# Nanobody Replacements Against an LprI-like Domain

The target was the lysozyme inhibitor LprI-like N-terminal domain-containing protein from unclassified Caulobacter.

Target sequence: MEQVQCFAGSRVAEDARLNRVYKALMARLKPAQRLALRDEQRAWIKDRDAACLPYYDETQYGQQGKVDGEECIIDRTILRANALARIGRR

Starting nanobody, numbered sequentially along the chain: QVKLEESGGGLVQAGGSLRLSCAASERILRYFNVAWFRQAPGAEREFVAVIRASGGSTYYADSVKGRFTISRDNAKVTVYLQMNNLKREDTAVYFCAVGDVFDPRLFKESADYWGQGTQVTVSS

The predicted pose of the binder on its target:
């Protein structure tokens, strides 16, 4: 209950950070690189969902699976934002 | 604390084969795409191949397509680069790297961790 609400806040915060990093990167990339990043982001979302959404299957993981699923999404979102933030920084 | 251990490099005759290994933790291989890069003397590191963390999709540089195969063995927690029909131009230090990005044009700058490199030398 409190744990799920805590994850919801973290998910919102990390989604916002990823969005900020993504937009900032798009603004400084050349056109061909922007197209590549857009396609890569779409693929990343599909990969994240493939890895994380199965945890929400109650028959396989029970109610604890919802916590594991939220943690999976948050962790991957953090890693993605960190990776994108490194592009173009020197 | 992340450790990527490359092995399998060495001296091989042109036309020969070599298999490189990149060992990592189960957590690393579950979450990260794994790529191989190589660096010849005086050159920049160049992309060789990448394999996705999930689904196992692969992508290859044109110069190695059809000759090299990247694969993942989850039971052995290892990513392999099988190199067949080796040419003198393949001589380089080969590095494994892990990262969240799949696109090779973006992978190099975004990579989370790099291995130490293993030398591959192709003789005539």
């Amino acid at each position: 209950m409190e744990q799920v609400q805590c994850f919801a806040g973290s998910r919102v915060a990390e989604d916002a950070r990823l969005n900020r990093v993504y937009k900032a990167l798009m603004a400084r990339l050349k056109p061909a690189q922007r197209l590549a990043l857009r396609d890569e982001q779409r693929a990343w979302i599909k990969d994240r969902d493939a890895a994380c959404l199965p945890y929400y299957d109650e028959t396989q993981y029970g109610q604890q699976g919802k916590v594991d699923g939220e943690e999976c999404i948050i962790d991957r979102t953090i890693l993605r934002a960190n990776a994108l933030a490194r592009i173009g920084r020197r | 604390q992340v450790k990527l251990e490359e092995s399998g490099g060495g001296l091989v005759q042109a036309g020969g084969s070599l298999r490189l290994s990149c060992a990592a933790s189960e957590r690393i291989l579950r979450y990260f795409n794994v790529a191989w890069f190589r660096q010849a003397p005086g050159a920049e590191r160049e992309f060789v191949a990448v394999i996705r963390a999930s689904g196992g999709s692969t992508y290859y540089a044109d110069s190695v397509k059809g000759r090299f195969t990247i694969s993942r063995d989850n039971a052995k927690v290892t990513v392999y680069l099988q190199m067949n029909n080796l040419k003198r131009e393949d001589t380089a230090v080969y590095f494994c790297a892990v990262g969240d990005v799949f696109d090779p044009r973006l992978f190099k700058e975004s990579a989370d961790y790099w291995g130490q490199g293993t030398q591959v030398t192709v003789s005539s």

All structures here were modelled, and whether each change helped or hurt binding was likewise a computed prediction that no experiment has checked.

## 1. D100→G + D103→P

Round 1 made two replacements in CDR3 of the starting design, the first incumbent: D100→G and D103→P. The pair was predicted to weaken binding, and the incumbent stayed. In the incumbent, D100 formed a salt bridge with the target's helical R80, lay against it and also bonded to it through its own backbone. D103 made a backbone hydrogen bond to the target's E40, although its negative side chain sat near that residue's like charge. The variant could not be placed reliably, so its new contacts are unknown. Glycine has no charge to offer R80, which probably contributed to the loss; the share due to proline is unresolved.

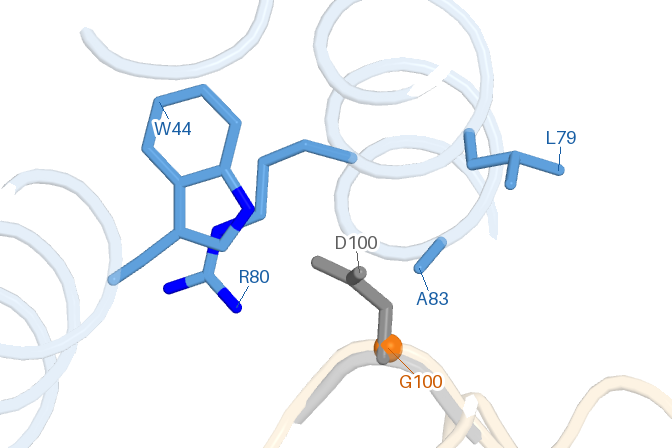
D100→G, with the old side chain in gray, the new one in orange and the target's W44, L79, R80 and A83 in blue, laid onto the earlier design's pose. Only one of the repeated predictions is pictured each time, with dashes for its possible hydrogen bonds; a bond that most other predictions lack is treated as absent in the text.

## 2. Y31→H + D103→N

The second round paired Y31→H in CDR1 with D103→N in CDR3. Binding was again predicted to weaken, so neither replacement was kept. Y31 had rested against the target's R76, a helical residue, while D103 had its backbone bond to E40 and the nearby like charge. Asparagine is neutral and should have eased that repulsion, yet the pair still lost. With no dependable model of the variant, the contacts do not explain why.

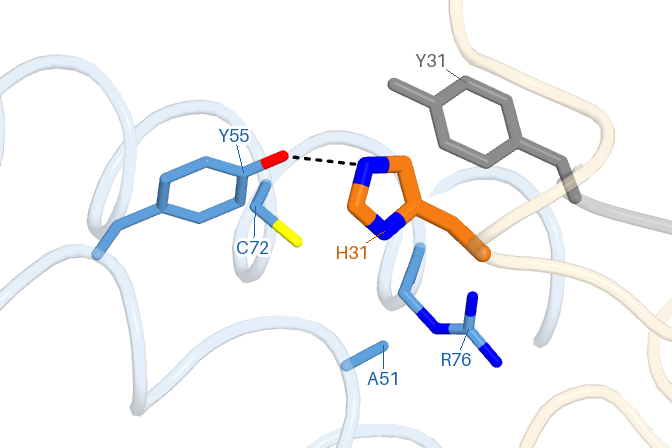
Y31→H beside the target's A51, Y55, C72 and R76.

## 3. R52→K + V101→H

Here R52→K in CDR2 was combined with V101→H in CDR3. The model predicted weaker binding than the incumbent's, which therefore remained in place. R52 had formed a salt bridge with the target's D47, and V101 had lain against E40. Lysine keeps the positive charge of arginine, so charge alone does not account for the result. Histidine is more polar than valine, and that may have suited position 101 poorly. The interface of the variant was not resolved with confidence, and the two effects cannot be separated.

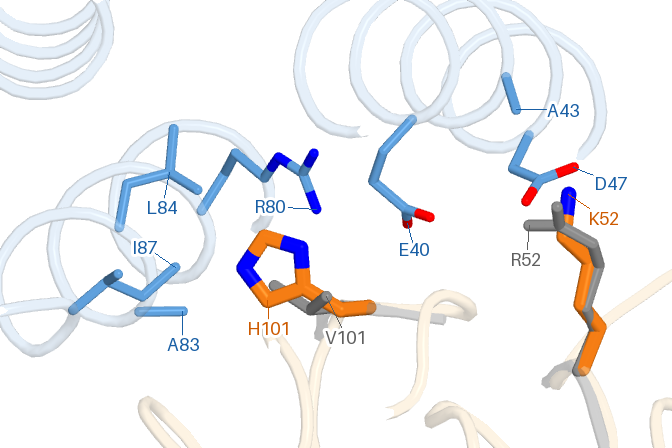
V101→H and R52→K near the target's E40, A43, D47, R80, A83, L84 and I87, laid onto the earlier design's pose.

## 4. Y31→S + V101→S

Round 4 placed serine at two positions, Y31→S in CDR1 and V101→S in CDR3. This was predicted to weaken binding, and the incumbent was retained. Before the change, Y31 covered part of the target's R76 and V101 sat against E40. Serine is smaller than either original residue, so a likely reason is that less side chain remained to cover the target. The model gave no trustworthy placement to show what replaced those contacts.

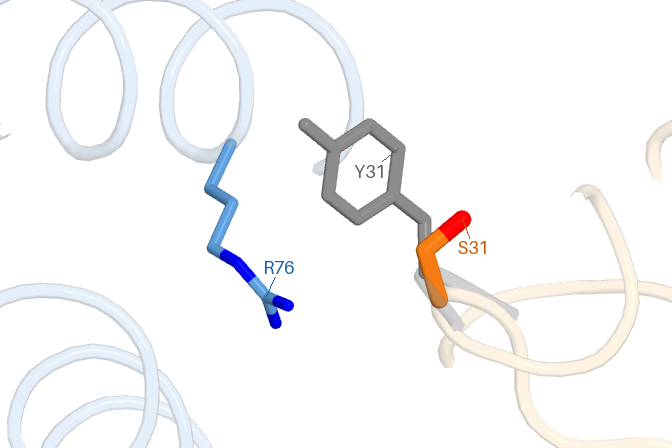
Y31→S near the target's R76, laid onto the earlier design's pose.

## 5. R30→H + D100→E

The next pair was R30→H in CDR1 and D100→E in CDR3. It, too, was predicted to weaken binding; both positions kept their original residues. R30 made only a light contact with the target's R76. D100 did more, with its salt bridge, close packing and backbone hydrogen bond all directed at R80. Glutamate carries the same charge as aspartate but is longer, so the site at R80 may be sensitive to length as well as charge. That remains an inference, because the variant's pose was uncertain and R30 changed at the same time.

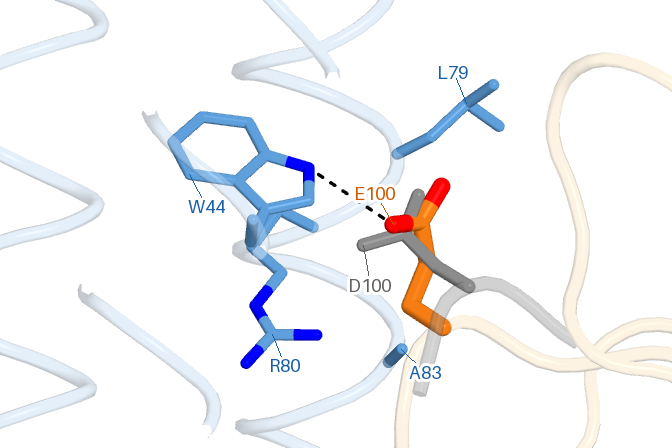
D100→E near the target's W44, L79, R80 and A83.

## 6. F102→I + E109→Q

Two CDR3 residues changed in round 6: F102→I and E109→Q. Binding was predicted to weaken, leaving the incumbent unchanged. F102 was recorded with a backbone hydrogen bond to the target's E40, a contact that says little about its ring. The side chain of E109 hydrogen-bonded to the backbone of G88, in a target loop, and lay against R90. Isoleucine lacks the aromatic ring of phenylalanine, which may have mattered for the shape of CDR3. No reliable pose was available to test that, or to show whether glutamine played any part.

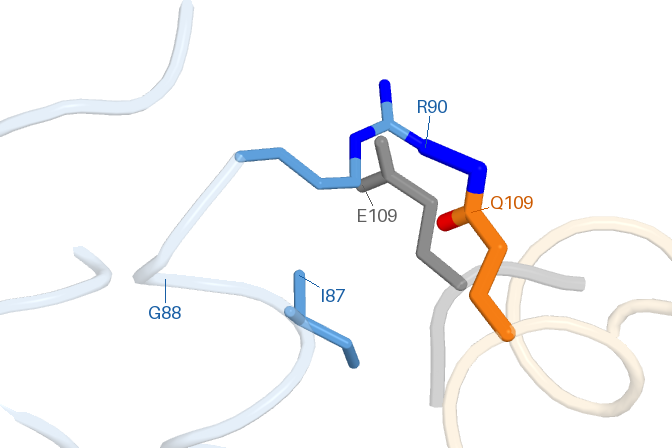
E109→Q near the target's I87, G88 and R90.

## 7. D103→Y + D112→I

Round 7 combined D103→Y and D112→I, both in CDR3. The outcome was a predicted weakening of binding, and neither replacement was carried forward. D112 had formed a salt bridge with the target's R86, while D103 had held E40 through its backbone. Isoleucine cannot pair with a positive charge, so losing the partner of R86 is a plausible cause. What tyrosine did at position 103 is unclear, since the variant was not modelled with confidence.

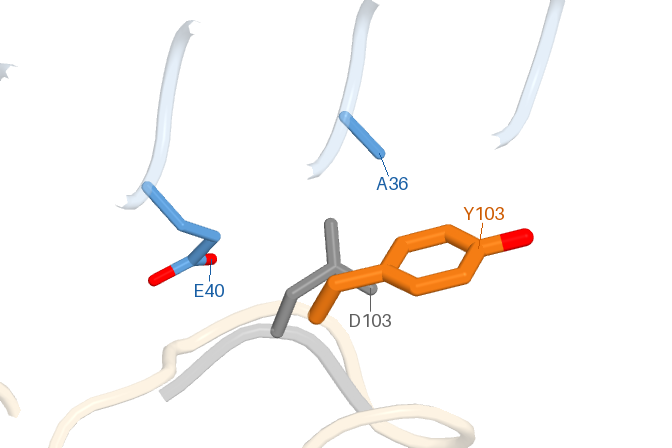
D103→Y near the target's A36 and E40.

## 8. L106→I + A111→R

L106→I and A111→R, again in CDR3, made up round 8. Compared with the incumbent, the pair was predicted to weaken binding and was dropped. L106 had nestled against the target's L37 and I87, and A111 had made slight contact with R86. Isoleucine is about as greasy as leucine but branches closer to the backbone, so side-chain shape may count at position 106. The larger, charged arginine could equally have been at fault, and the model did not settle on a pose that would tell them apart.

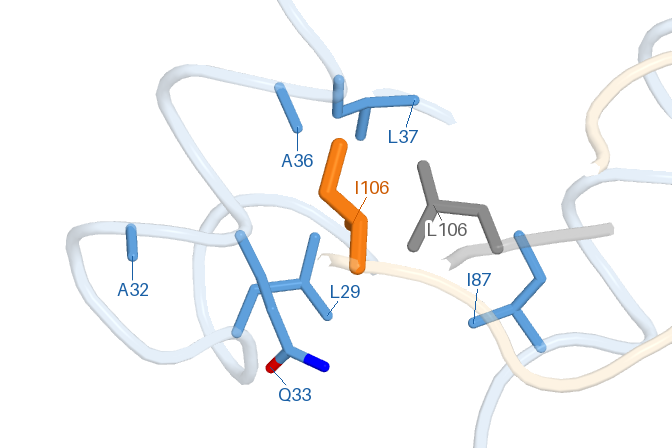
L106→I near the target's L29, A32, Q33, A36, L37 and I87, laid onto the earlier design's pose.

## 9. Y31→I + S110→A

Round 9 joined Y31→I in CDR1 to S110→A in CDR3. The pair was predicted to strengthen binding and became the new incumbent. At position 31, the tyrosine's contact with the target's R76 gave way to light touches on R76 and L79. A110 kept everything S110 had: packing against A83 and I87, and a backbone hydrogen bond to R86. Elsewhere, A111 gained a backbone bond to R86, and D103 now lay against E40 without the earlier like-charge clash being recorded. Alanine may simply suit the greasy surface of A83 and I87 better than serine, though the gain belongs to the pair.

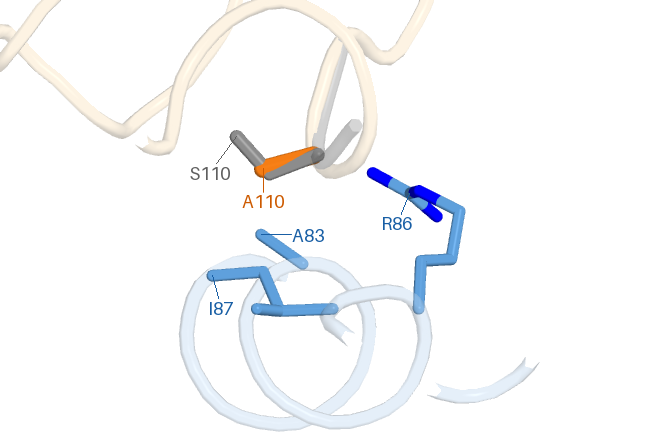
S110→A near the target's A83, R86 and I87.

## 10. A110→S + A111→I

Working from the new incumbent, this round tested A110→S, which restored the starting residue, together with A111→I. Binding was predicted to weaken, and A110 and A111 both stayed. The modelled pose shifted. S110 kept only a light touch on the target's I87, and I111 had no steady contact where A111 had bonded to R86. L106 lost its packing on I87, and E109 lost its bond to the backbone of G88; a new contact between the binder's S54 and D47 did not make up for this. The bulk of isoleucine may have pushed the loop out of place, but the serine changed with it.

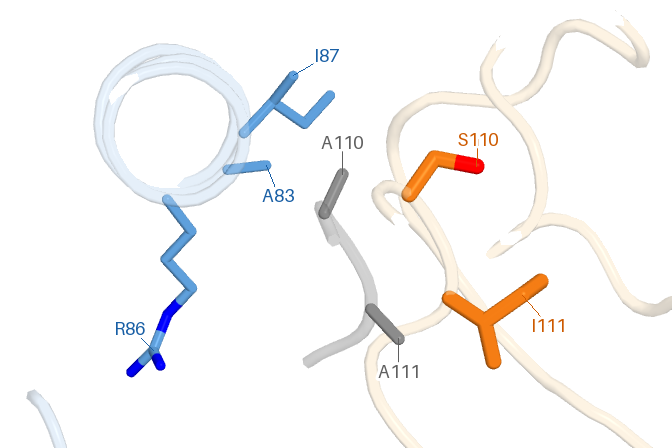
A110→S and A111→I near the target's A83, R86 and I87.

## 11. R52→D + R105→L

R52→D in CDR2 and R105→L in CDR3 came next. Binding was predicted to weaken by a large margin, and the incumbent held. R52 had formed a salt bridge with the target's D47, whereas R105 had only brushed A32 and A36. Aspartate puts a negative charge where a positive one had faced D47, so repulsion is the likeliest reason. The variant's pose was not dependable, and the effect of leucine at 105 stays open.

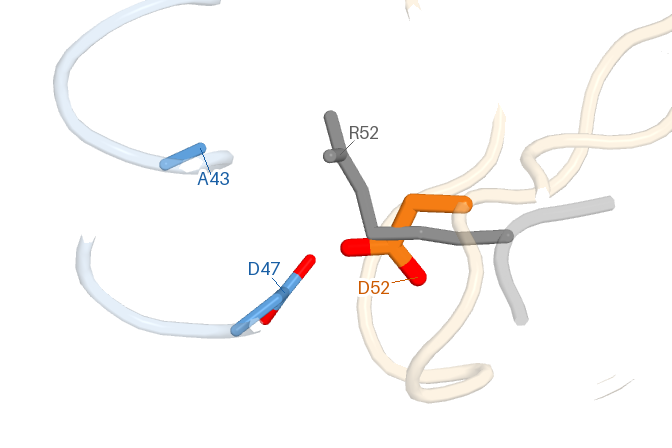
R52→D near the target's A43 and D47.

## 12. D103→L + R105→E

In round 12, D103→L was made alongside R105→E in CDR3. The two were predicted to strengthen binding, and together they entered the incumbent. D103 had lain against the target's A36 and E40; L103 kept both contacts, added L37 and retained the backbone hydrogen bond to E40. At position 105, faint contact with A32 and A36 became faint contact with Q33. Leucine is greasy and uncharged, so it probably suited A36 and L37 while removing a negative charge from beside E40. No variant isolated it from R105→E.

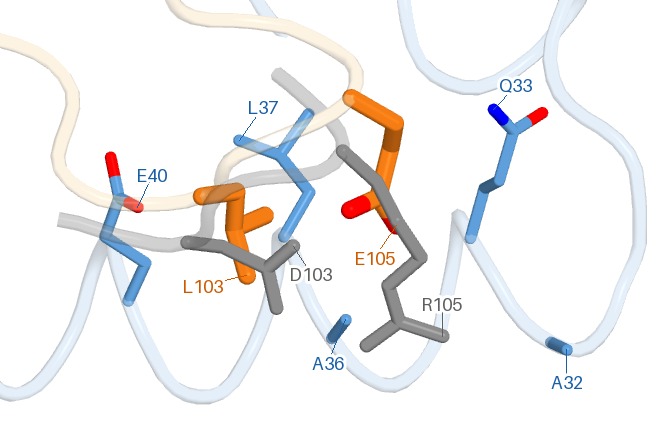
D103→L and R105→E near the target's A32, Q33, A36, L37 and E40.

## 13. V101→N + L103→V

Round 13 returned to two CDR3 positions with V101→N and L103→V. The prediction was a large weakening of binding, so both changes were discarded. V101 had grazed a broad patch of the target, formed by E40, R80, A83, L84 and I87, and L103 had covered A36, L37 and E40. Asparagine is polar and valine is smaller than leucine, so the pair probably offered less greasy surface to this patch. The variant's own contacts could not be read with confidence.

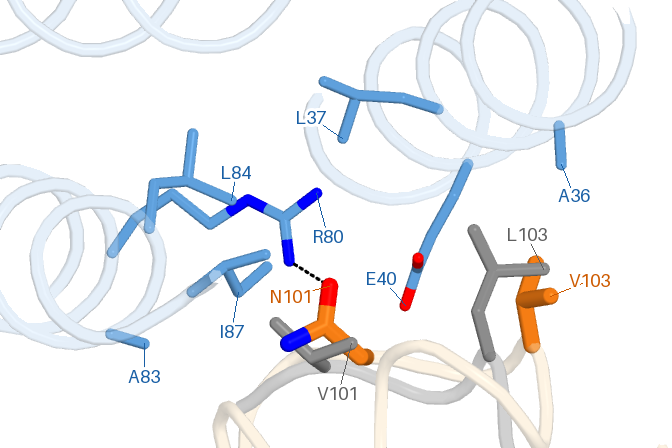
L103→V and V101→N near the target's A36, L37, E40, R80, A83, L84 and I87.

## 14. R30→E + A111→E

This round introduced glutamate twice, as R30→E in CDR1 and A111→E in CDR3. Binding was predicted to weaken greatly, and the incumbent was unchanged. R30 had sat close to the like-charged R76 of the target, and A111 had lightly touched R86. By charge alone, glutamate might have been expected to help at both places. The contacts therefore do not explain the loss, and the lack of a reliable pose leaves it open.

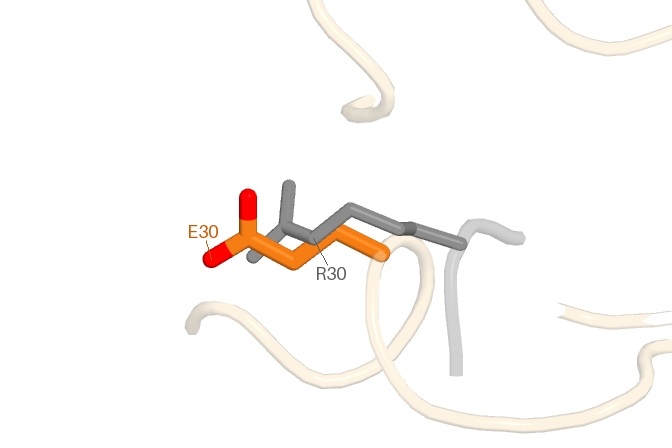
R30→E, with no target residue close enough to be drawn.

## 15. L106→F + E109→Q

L106→F and E109→Q were tried together in CDR3. They were predicted to strengthen binding, and the pair was carried forward. L106 had packed against the target's I87; F106 kept that contact and also reached L29. Q109 preserved both contacts of E109, lying against I87 and hydrogen-bonding through its side chain to the backbone of G88. The larger, aromatic side chain probably covered more of the greasy loop surface, although the glutamine cannot be ruled out as a contributor.

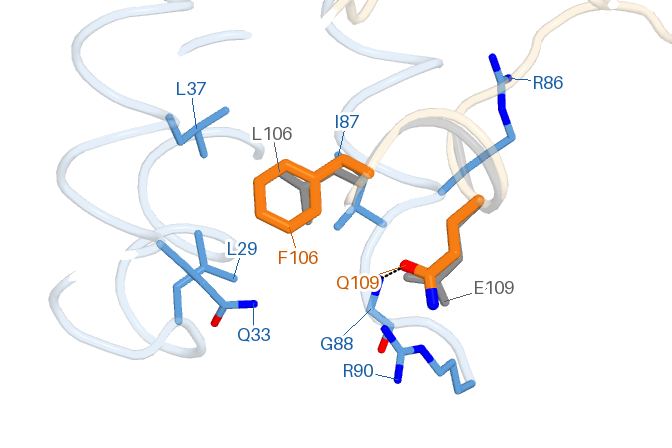
E109→Q and L106→F near the target's L29, Q33, L37, R86, I87, G88 and R90.

## 16. F102→I + F106→I

Two CDR3 phenylalanines were replaced in round 16, F102→I and F106→I. The pair was predicted to weaken binding by a wide margin, and both aromatic residues stayed in the incumbent. F106 had covered the target's L29 and I87, while F102 had bonded to E40 through its backbone. Isoleucine is smaller than phenylalanine and has no ring, so lost coverage around position 106 is a reasonable explanation. The variant was not placed with confidence, and its two changes cannot be ranked.

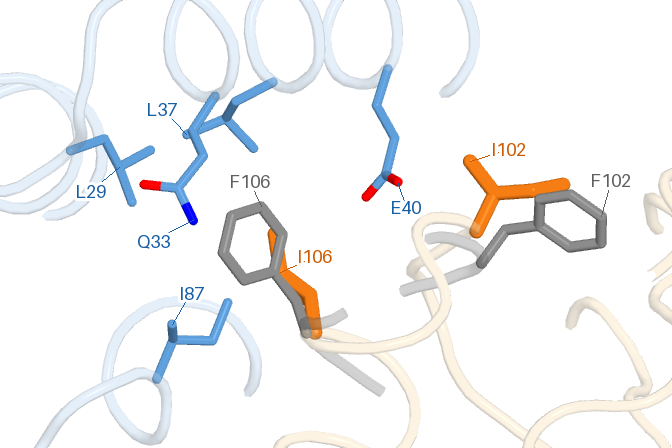
F106→I and F102→I near the target's L29, Q33, L37, E40 and I87.

## 17. I31→T + F32→Y

Round 17 changed neighboring CDR1 residues, with I31→T and F32→Y. Binding was predicted to weaken, and the incumbent kept I31 and F32. This time the model did show the contacts, and they hardly differed: T31 still lightly touched the target's R76 and L79, and Y32 still lay against L79. The only recorded loss was the unfavorable closeness of R30 to R76. Both replacements add a hydroxyl group near greasy L79, which may carry a cost, but the contacts themselves do not show one.

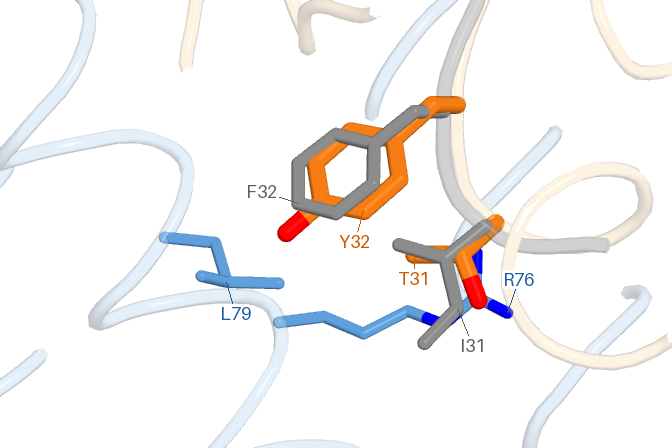
I31→T and F32→Y near the target's R76 and L79.

## 18. I31→L + A111→G

Round 18 paired I31→L in CDR1 with A111→G in CDR3. It was predicted to weaken binding strongly, and neither replacement was adopted. I31 had made light contact with the target's R76 and L79, and A111 with R86. Leucine resembles isoleucine in size and greasiness, so glycine, which leaves the backbone more flexible, may have been the costlier change. No dependable pose or separate test supports that over the alternative.

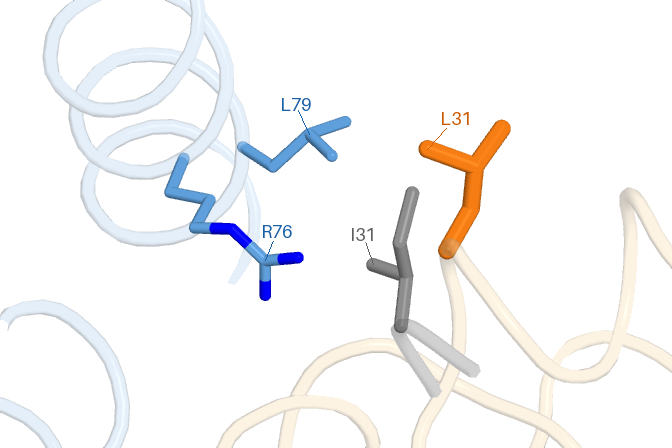
I31→L near the target's R76 and L79.

## The design after all rounds

The best design was the incumbent from round 15. It carried Y31→I, D103→L, R105→E, L106→F, E109→Q and S110→A, and was predicted to bind far more strongly than the starting nanobody. Its interface was modelled with confidence, including a hydrogen bond between E105 and the target's Q33.

Final nanobody: QVKLEESGGGLVQAGGSLRLSCAASERILRIFNVAWFRQAPGAEREFVAVIRASGGSTYYADSVKGRFTISRDNAKVTVYLQMNNLKREDTAVYFCAVGDVFLPEFFKQAADYWGQGTQVTVSS

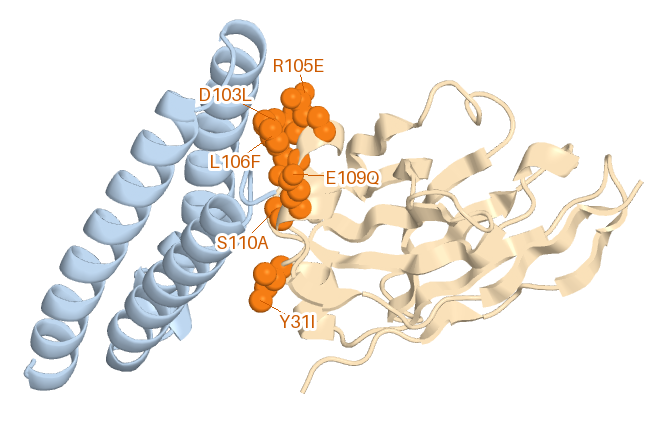
The whole final complex, with the target in pale blue, the binder in pale orange and the side chains that differ from the start as orange spheres.

## What this target wants from a binder

The predictions favor a CDR3 that combines greasy contacts with well-placed charges. Position 106 lies against the target's L29 and I87 and favored a large aromatic side chain; isoleucine lost there twice, each time in a pair. Position 103 favored leucine beside A36 and E40, while proline, asparagine, tyrosine and valine all came in losing pairs. At 110, small alanine suited A83 and I87. Valine remained the best choice at 101, where histidine, serine and asparagine each accompanied a loss.

The charged anchors are D100 facing R80, D112 facing R86 and, in CDR2, R52 facing D47. The predictions favor keeping these exact residues: even the charge-preserving D100→E and R52→K belonged to losing pairs. Position 109 needs a side chain that can hydrogen-bond to the backbone of G88, and glutamine did so in the final design.

In CDR1, F32 against L79 and isoleucine at 31 are favored over the polar alternatives tried. What to avoid is reversing the charge at 52, trimming the greasy residues of CDR3 and replacing A111, since arginine, isoleucine, glutamate and glycine there all came in losing pairs. Because every round changed two residues, these preferences are best held as predictions about combinations, with the role of each single residue less certain.